# Binder designs for the Acidovorax UPF0250 protein RP29_08715

Target sequence: MTSSVPPSSNGLDDTTPDPRKDSLIEYPCLFPVKVMGLKTDDFFLQMAALAQRHDPFLDPASIAQRDSSSGKYISLTITITATSREHLDNFYRALTSHPLVKYAL

Starting minibinder: NKIEKMAKYLFKIAKALYGMDDPFSEAQLDYWIEWNGEEEGFSEKEIKEIKKLFRKEAKKEAPKLIKEQ

Structure prediction before any mutation:
């Protein structure tokens, strides 16, 4: 077992190139993400639901809300407890692929 | 040049999203710049330069944008 195990295990090469998988972030951490999208009640509810799917301990009342300068958009600050780089990546991917989200930081 | 344009574009977004009472951490910005740079097809070397130019812009135009630690 000890000397014949290849480092890549299973012989299946992980083809996902992620050259910066990780660096300065120490997990678990509170990770605030700012999300901008259309100013509607539906936007907040959809973002809260999305965030809770990725962090069940998140309290929707903790989500800070602010109008954009134009008044057409709203910005939310959603702070999740990120438990790994993969967890944060999954949350960020869900945000950035959401049709109502204009920007996520 | 495209690296400079990308750094300024990302800074404009960060500034629009910046709340006065909620500055961004270094790790948060590094993660976000990496994400966006990779999405736009920049190399690791180019992304390091984008990070540098972003912080230069932030220090000049919005010094409180990045959390002091």
């Amino acid at each position: 077992m000890t000397s014949s195990v290849p480092p890549s295990s299973n012989g299946l090469d992980d083809t996902t190139p992620d050259p910066r998988k990780d660096s300065l972030i120490e997990y678990p951490c509170l990770f605030p993400v700012k999300v901008m999208g259309l100013k509607t009640d539906d936007f907040f509810l959809q973002m809260a639901a999305l965030a809770q799917r990725h962090d069940p301990f998140l309290d929707p009342a903790s989500i800070a809300q602010r109008d954009s300068s134009s008044g057409k958009y709203i910005s939310l600050t959603i702070t999740i407890t990120a438990t790994s780089r993969e967890h944060l990546d999954n949350f960020y991917r869900a945000l950035t692929s959401h049709p109502l989200v204009k920007y996520a930081l | 040049n495209k690296i400079e344009k990308m750094a300024k574009y990302l800074f404009k977004i960060a500034k629009a999203l910046y709340g006065m009472d909620d500055p961004f951490s270094e790790a948060q910005l590094d993660y976000w710049i990496e994400w966006n740079g990779e999405e736009e097809g920049f190399s690791e070397k180019e992304i390091k330069e984008i990070k540098k130019l972003f912080r230069k812009e932030a220090k000049k135009e919005a010094p409180k944008l990045i959390k002091e630690q």

All structures and outcomes here are computed predictions, not laboratory measurements.

## Design 1

Problem: In the starting binder, the first parent, Q28 touches target F31 and hydrogen-bonds to the backbone of P32 and L105. Binder W35 rests against target D89, Y92 and R93. What do Q28W and W35I do together?

Solution: They are expected to reduce affinity sharply, and no reliable pose emerges. Lost hydrogen bonds and lost aromatic surface could both contribute. The parent stays.

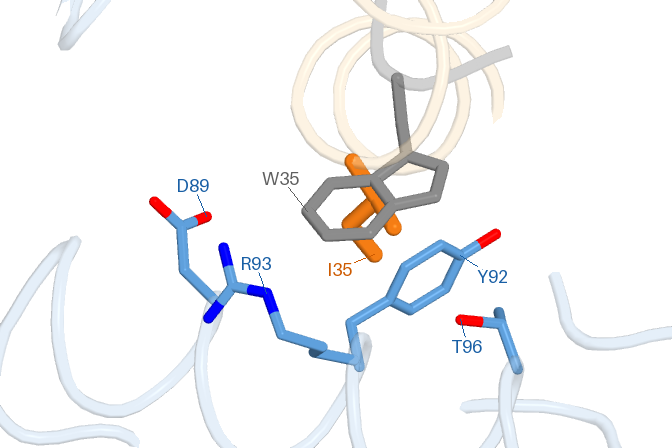
W35I overlaid on the parent's pose near target D89, Y92 and R93, with the old side chain gray, the new orange and target residues blue. In every panel, a dashed line is a polar contact in that particular model; only those that persist from model to model count as bonds in the text.

## Design 2

Problem: Binder L17, in helix 1, lies against target K34, M36 and L105. How does L17R fare?

Solution: It is predicted to bind worse and is dropped. Its placement is uncertain, but a positive charge probably suits neither the nonpolar patch nor target K34.

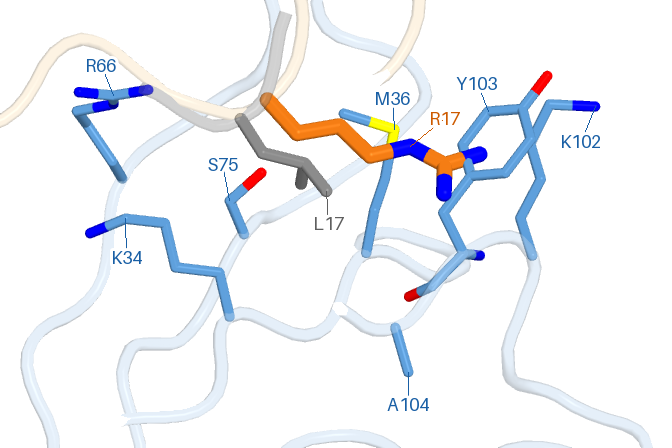
L17R overlaid on the parent's pose near target K34, M36 and Y103.

## Design 3

Problem: In the binder's loop, Y18 grazes target K34 and R66, while F24 contacts target K34 and L105. What follows from Y18W with F24Y?

Solution: Predicted binding is about the same, so the parent stays. Binder W18 finds no lasting contact, Y24 keeps both partners, and Q28 gains packing against target L105. Retaining a ring at 24 may preserve the fit.

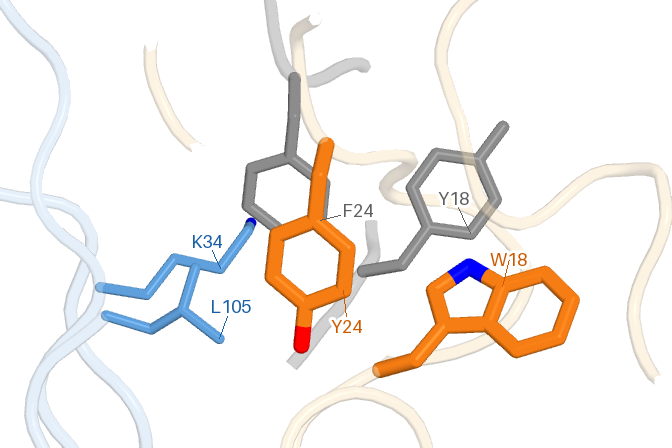
F24Y and Y18W with target K34 and L105.

## Design 4

Problem: Binder W35, in helix 2, covers D89, Y92 and R93 on a target helix. What does W35E do?

Solution: A large reduction in affinity is expected, and the swap is discarded. No dependable pose is found. Glutamate removes a broad packing surface and may repel target D89.

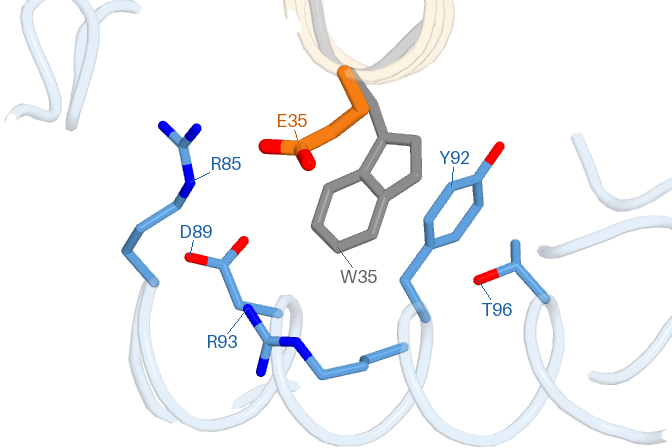
W35E overlaid on the parent's pose near target D89, Y92 and R93.

## Design 5

Problem: In the binder's loop, M20 has no consistent partner, while D22 makes a salt bridge and a backbone hydrogen bond with target K34. How do M20A and D22Y fare together?

Solution: The pair is predicted to bind worse and is not kept. The pose is unresolved. Losing the charge pairing is a plausible cause, though M20A may contribute.

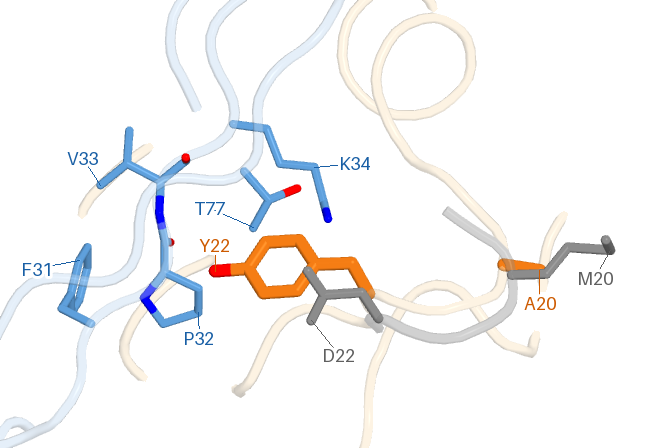
D22Y and M20A overlaid on the parent's pose near target P32, V33 and K34.

## Design 6

Problem: Binder D22 pairs with target K34. Binder W32 touches target Y92 and L105, hydrogen-bonding to Y92 and the A104 backbone. What happens with D22Y plus W32F?

Solution: This design is predicted to bind far worse, so the parent stays. It cannot be placed reliably. Both swaps remove polar groups used at the interface, but their effects cannot be separated here.

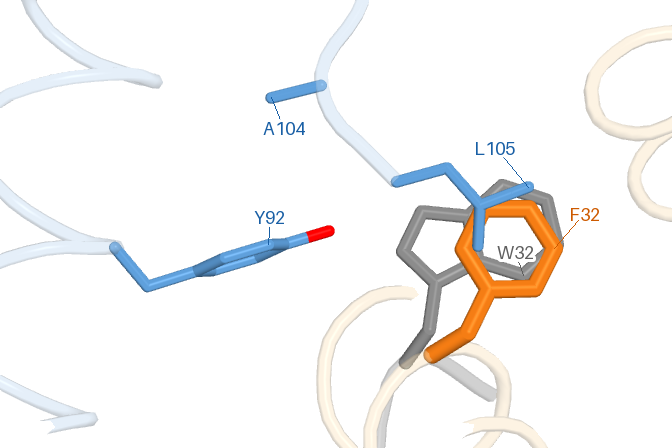
W32F overlaid on the parent's pose near target Y92, A104 and L105.

## Design 7

Problem: Binder Y31, in helix 2, sits among target I25, F31, R85, L88, D89 and Y92, hydrogen-bonding to D89. What is the effect of Y31S?

Solution: It is expected to reduce affinity greatly and is dropped. No clear pose remains. Serine has a hydroxyl too, but is probably too short to fill this pocket or reach target D89.

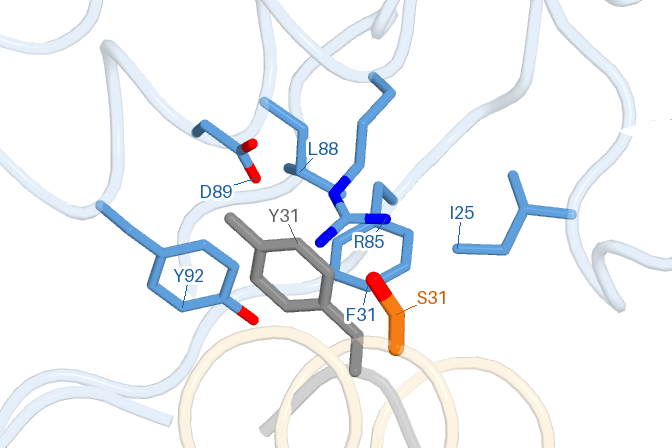
Y31S with target I25, F31, R85, L88, D89 and Y92.

## Design 8

Problem: Binder L17 contacts target K34, M36 and L105. Binder Q28 meets target F31 and the backbone of P32 and L105. What about L17D with Q28V?

Solution: Much worse binding is predicted, and neither swap is kept. The pose is uncertain. Aspartate may be costly to bury, and valine's side chain cannot make glutamine's hydrogen bonds; either could matter.

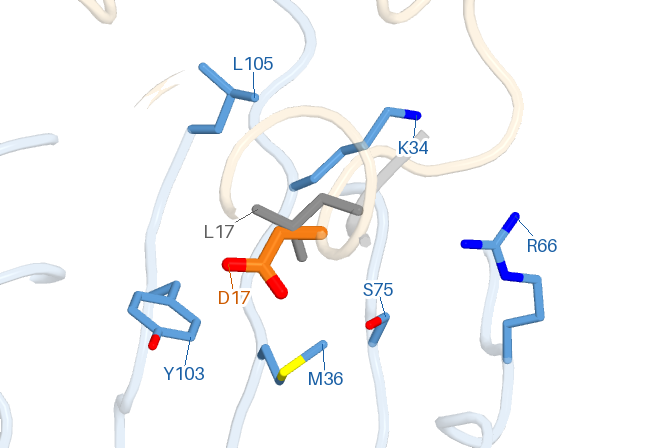
L17D overlaid on the parent's pose near target K34, M36 and L105.

## Design 9

Problem: Binder I13, in helix 1, leans on target Y103. How does I13Y compare?

Solution: It is predicted to bind worse and is set aside. The tyrosine still touches target Y103, so the contacts do not explain the loss.

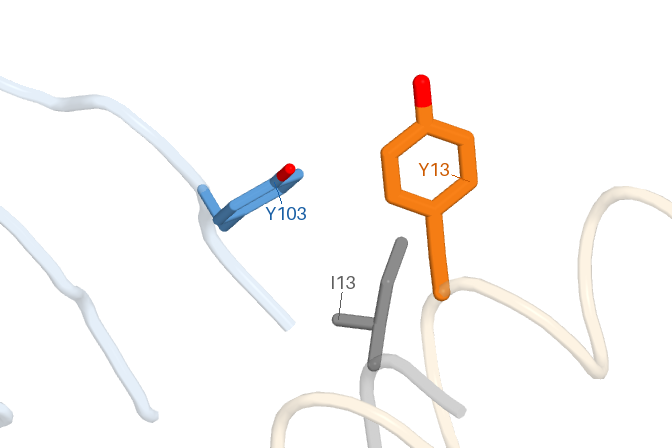
I13Y with target Y103.

## Design 10

Problem: Binder A16, in helix 1, just brushes target M36. What does A16I do?

Solution: This swap is expected to enhance affinity, and the design becomes the parent. Binder I16 reaches target M36 and Y103, while binder L29 and W35 pick up target L105 and T96, respectively. The larger nonpolar side chain likely fills space that alanine leaves empty.

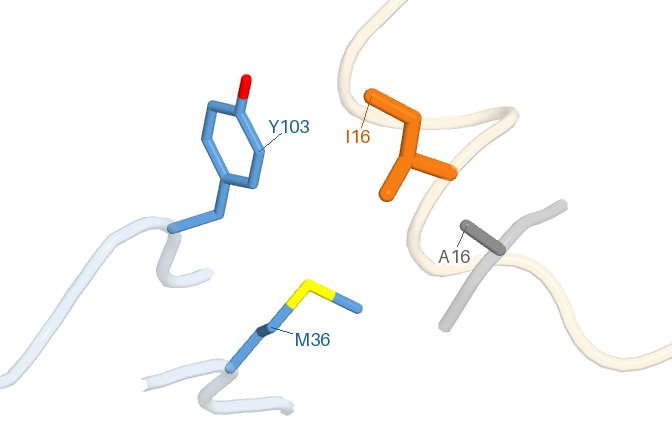
A16I with target M36 and Y103.

## Design 11

Problem: Binder L17 now touches target M36, Y103 and L105. What follows from L17Y?

Solution: Worse binding is predicted, so leucine stays. The pose shifts, with the tyrosine against target K34, M36 and L105. The binder's loop gains contacts with target R66, but binder Q28 loses its hydrogen bond to target L105, and the packing just gained by L29 and W35 disappears. The ring may be too bulky for the parent's arrangement.

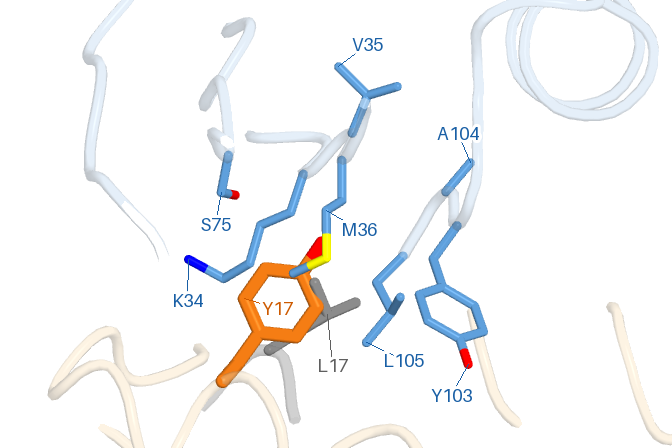
L17Y with target K34, M36, Y103 and L105.

## Design 12

Problem: Binder I13 still rests on target Y103. How does I13R fare?

Solution: The swap is expected to reduce affinity and is dropped. Arginine keeps that contact, but the binder moves, and its Q28, L29 and W35 lose packing against target F31, L105 and T96, respectively. Together with I13Y, this suggests a preference for a compact nonpolar side chain.

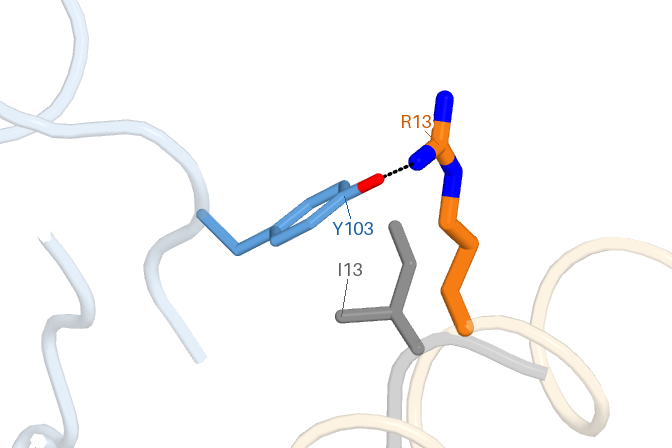
I13R with target Y103.

## Design 13

Problem: Binder loop residue G19 skims target K34 and R66. What is the effect of G19Y?

Solution: Expected affinity hardly changes, and glycine stays. The tyrosine lies against target R66, a contact perhaps too exposed to add much.

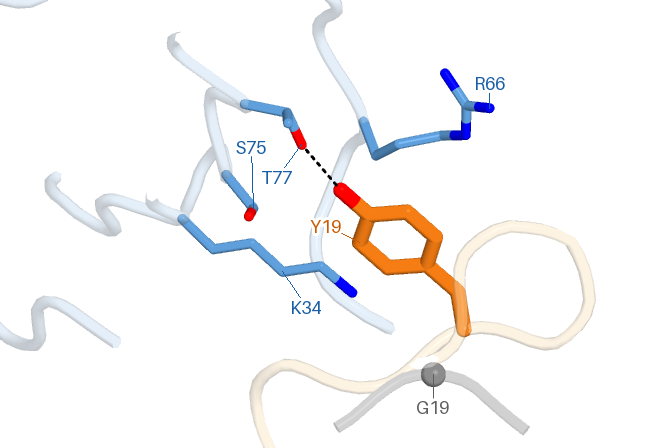
G19Y with target K34, R66, S75 and T77.

## Design 14

Problem: Binder I13 contacts target Y103, and binder W35 now contacts target Y92 and T96. What do I13Y and W35F do together?

Solution: The design is predicted to bind worse and is discarded. Binder Y13 keeps its partner, and F35 meets target D89, Y92 and R93. Binder Q28 gains packing against target P32 but loses its hydrogen bond to L105. Since I13Y alone is unfavorable in the earlier parent, the role of W35F is unclear.

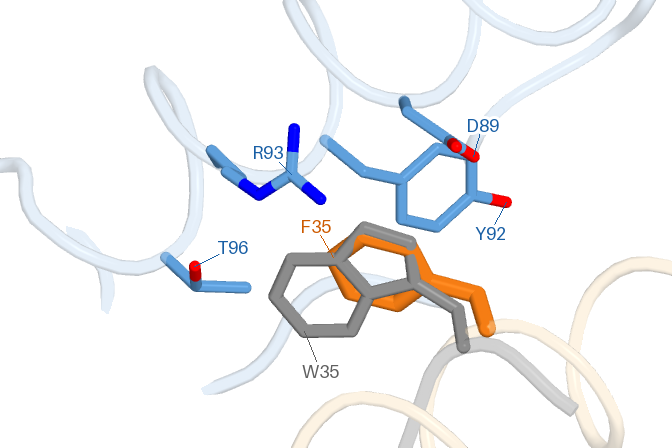
W35F with target D89, Y92, R93 and T96.

## Design 15

Problem: Binder W32, in helix 2, touches target Y92 and L105 and hydrogen-bonds to the A104 backbone. What does W32F do alone?

Solution: It is predicted to bind better and becomes the parent. Of those contacts, phenylalanine keeps only target L105. Binder L17 gains packing with target A104, and binder Q28 with target P32. However, Q28 loses target F31 and its hydrogen bond to L105, and binder W35 leaves target T96. The smaller ring may let the helices settle more comfortably, though the contacts give no clear explanation. Design 6 shows how a partner swap or a different parent can hide such a gain.

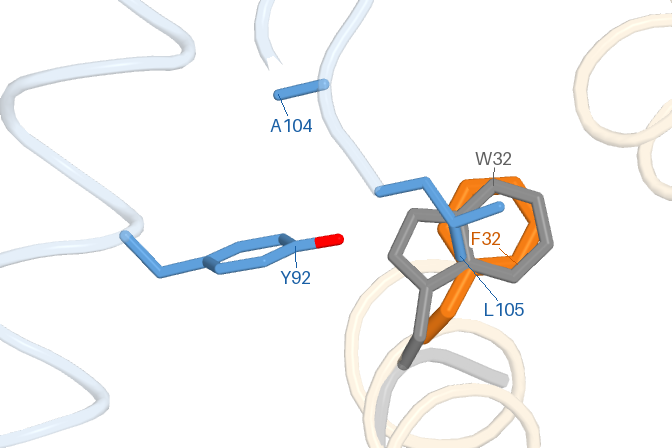
W32F with target Y92, A104 and L105.

## Design 16

Problem: Binder E26, in helix 2, grazes target L24, and binder loop residue K64 has no regular target contact. What happens with E26K and K64G?

Solution: Enhanced affinity is expected, and both swaps pass into the parent. Neither new residue holds a target contact, but binder Q28 regains its hydrogen bond to the target L105 backbone. The effect may be indirect and cannot be assigned to either swap.

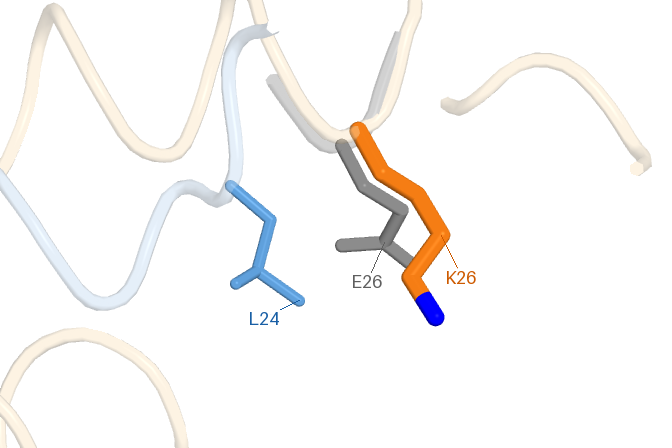
E26K with target L24.

## Design 17

Problem: Binder loop residue D21 brushes target R66. Binder E44, in helix 3, touches target P17 and sits near the like-charged target D22. How do D21G and E44K fare together?

Solution: Predicted binding is essentially unchanged, so the parent stays. Binder G21 only grazes target K34 and R66, and K44 has no steady partner. Binder M20 gains packing against target M36, S68 and Y73, but salt bridges vanish between binder D22 and target K34, and between binder K48 and target D22. Gains and losses may cancel.

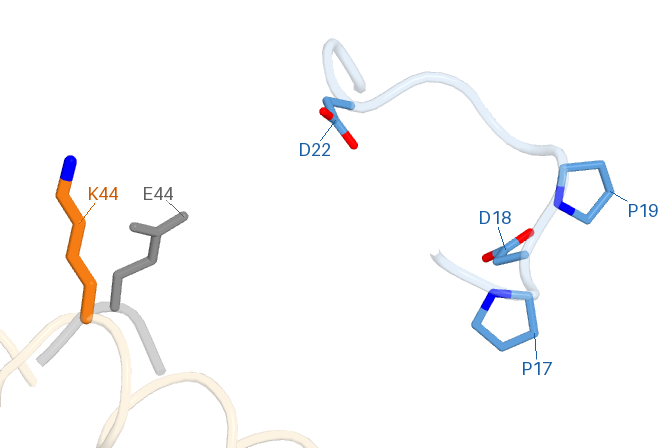
E44K with target P17, D18, P19 and D22.

## Design 18

Problem: Binder D21 makes only glancing contact with target R66. What does D21G do alone?

Solution: Little change in affinity is expected, and the swap is not kept. The same M20 packing appears in the binder and the same salt bridges vanish, while binder L17 loses target Y103. This trade therefore does not require E44K; glycine's flexibility probably lets the loop rearrange.

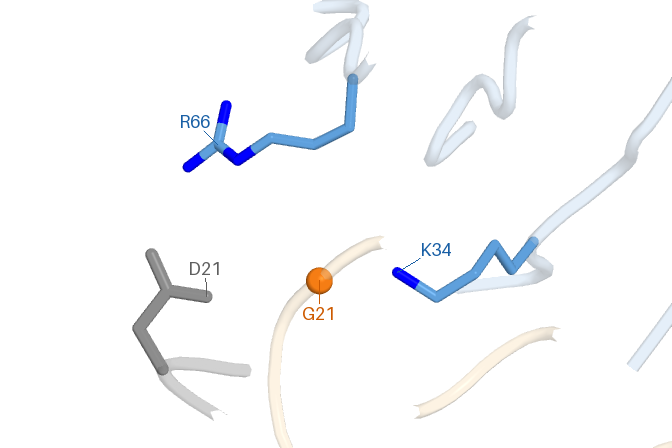
D21G near target K34 and R66, with the parent overlaid on the new pose.

## What the predictions favor

Design 16 is the best overall. It carries A16I, E26K, W32F and K64G, has a confidently modelled interface, and is predicted to bind far better than the start.

Final sequence: NKIEKMAKYLFKIAKILYGMDDPFSKAQLDYFIEWNGEEEGFSEKEIKEIKKLFRKEAKKEAPGLIKEQ

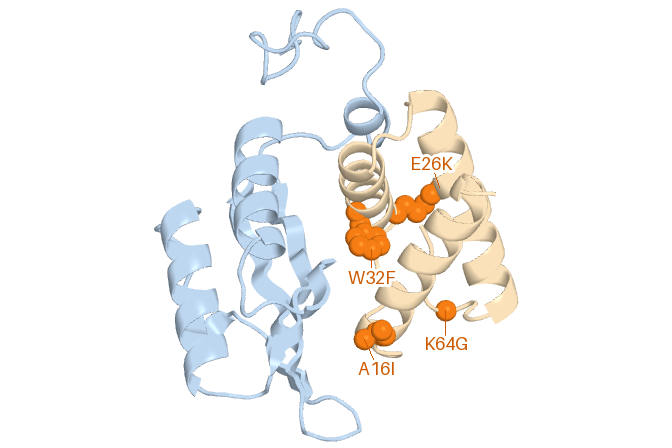
The final complex, with the target pale blue, the binder pale orange and side chains that differ from the start as orange spheres.

On binder helix 1, the predictions favor branched nonpolar side chains: I13, I16 and L17, covering the target strand patch of M36, Y103 and L105. In the binder's loop, they support an acidic residue at 22 facing target K34, and accept phenylalanine or tyrosine at 24.

On binder helix 2, they favor Y31 in the pocket around target L88 and D89, W35 against target Y92 and R93, and phenylalanine over tryptophan at 32. Binder Q28 appears worth keeping for its hydrogen bonds to the target backbone, although it is only ever swapped alongside another residue.

The binder changes to avoid, by these predictions, are arginine or tyrosine at 13 or 17, serine at 31 and glutamate at 35. Extra aromatic bulk at loop positions 18 and 19 brings no evident predicted benefit.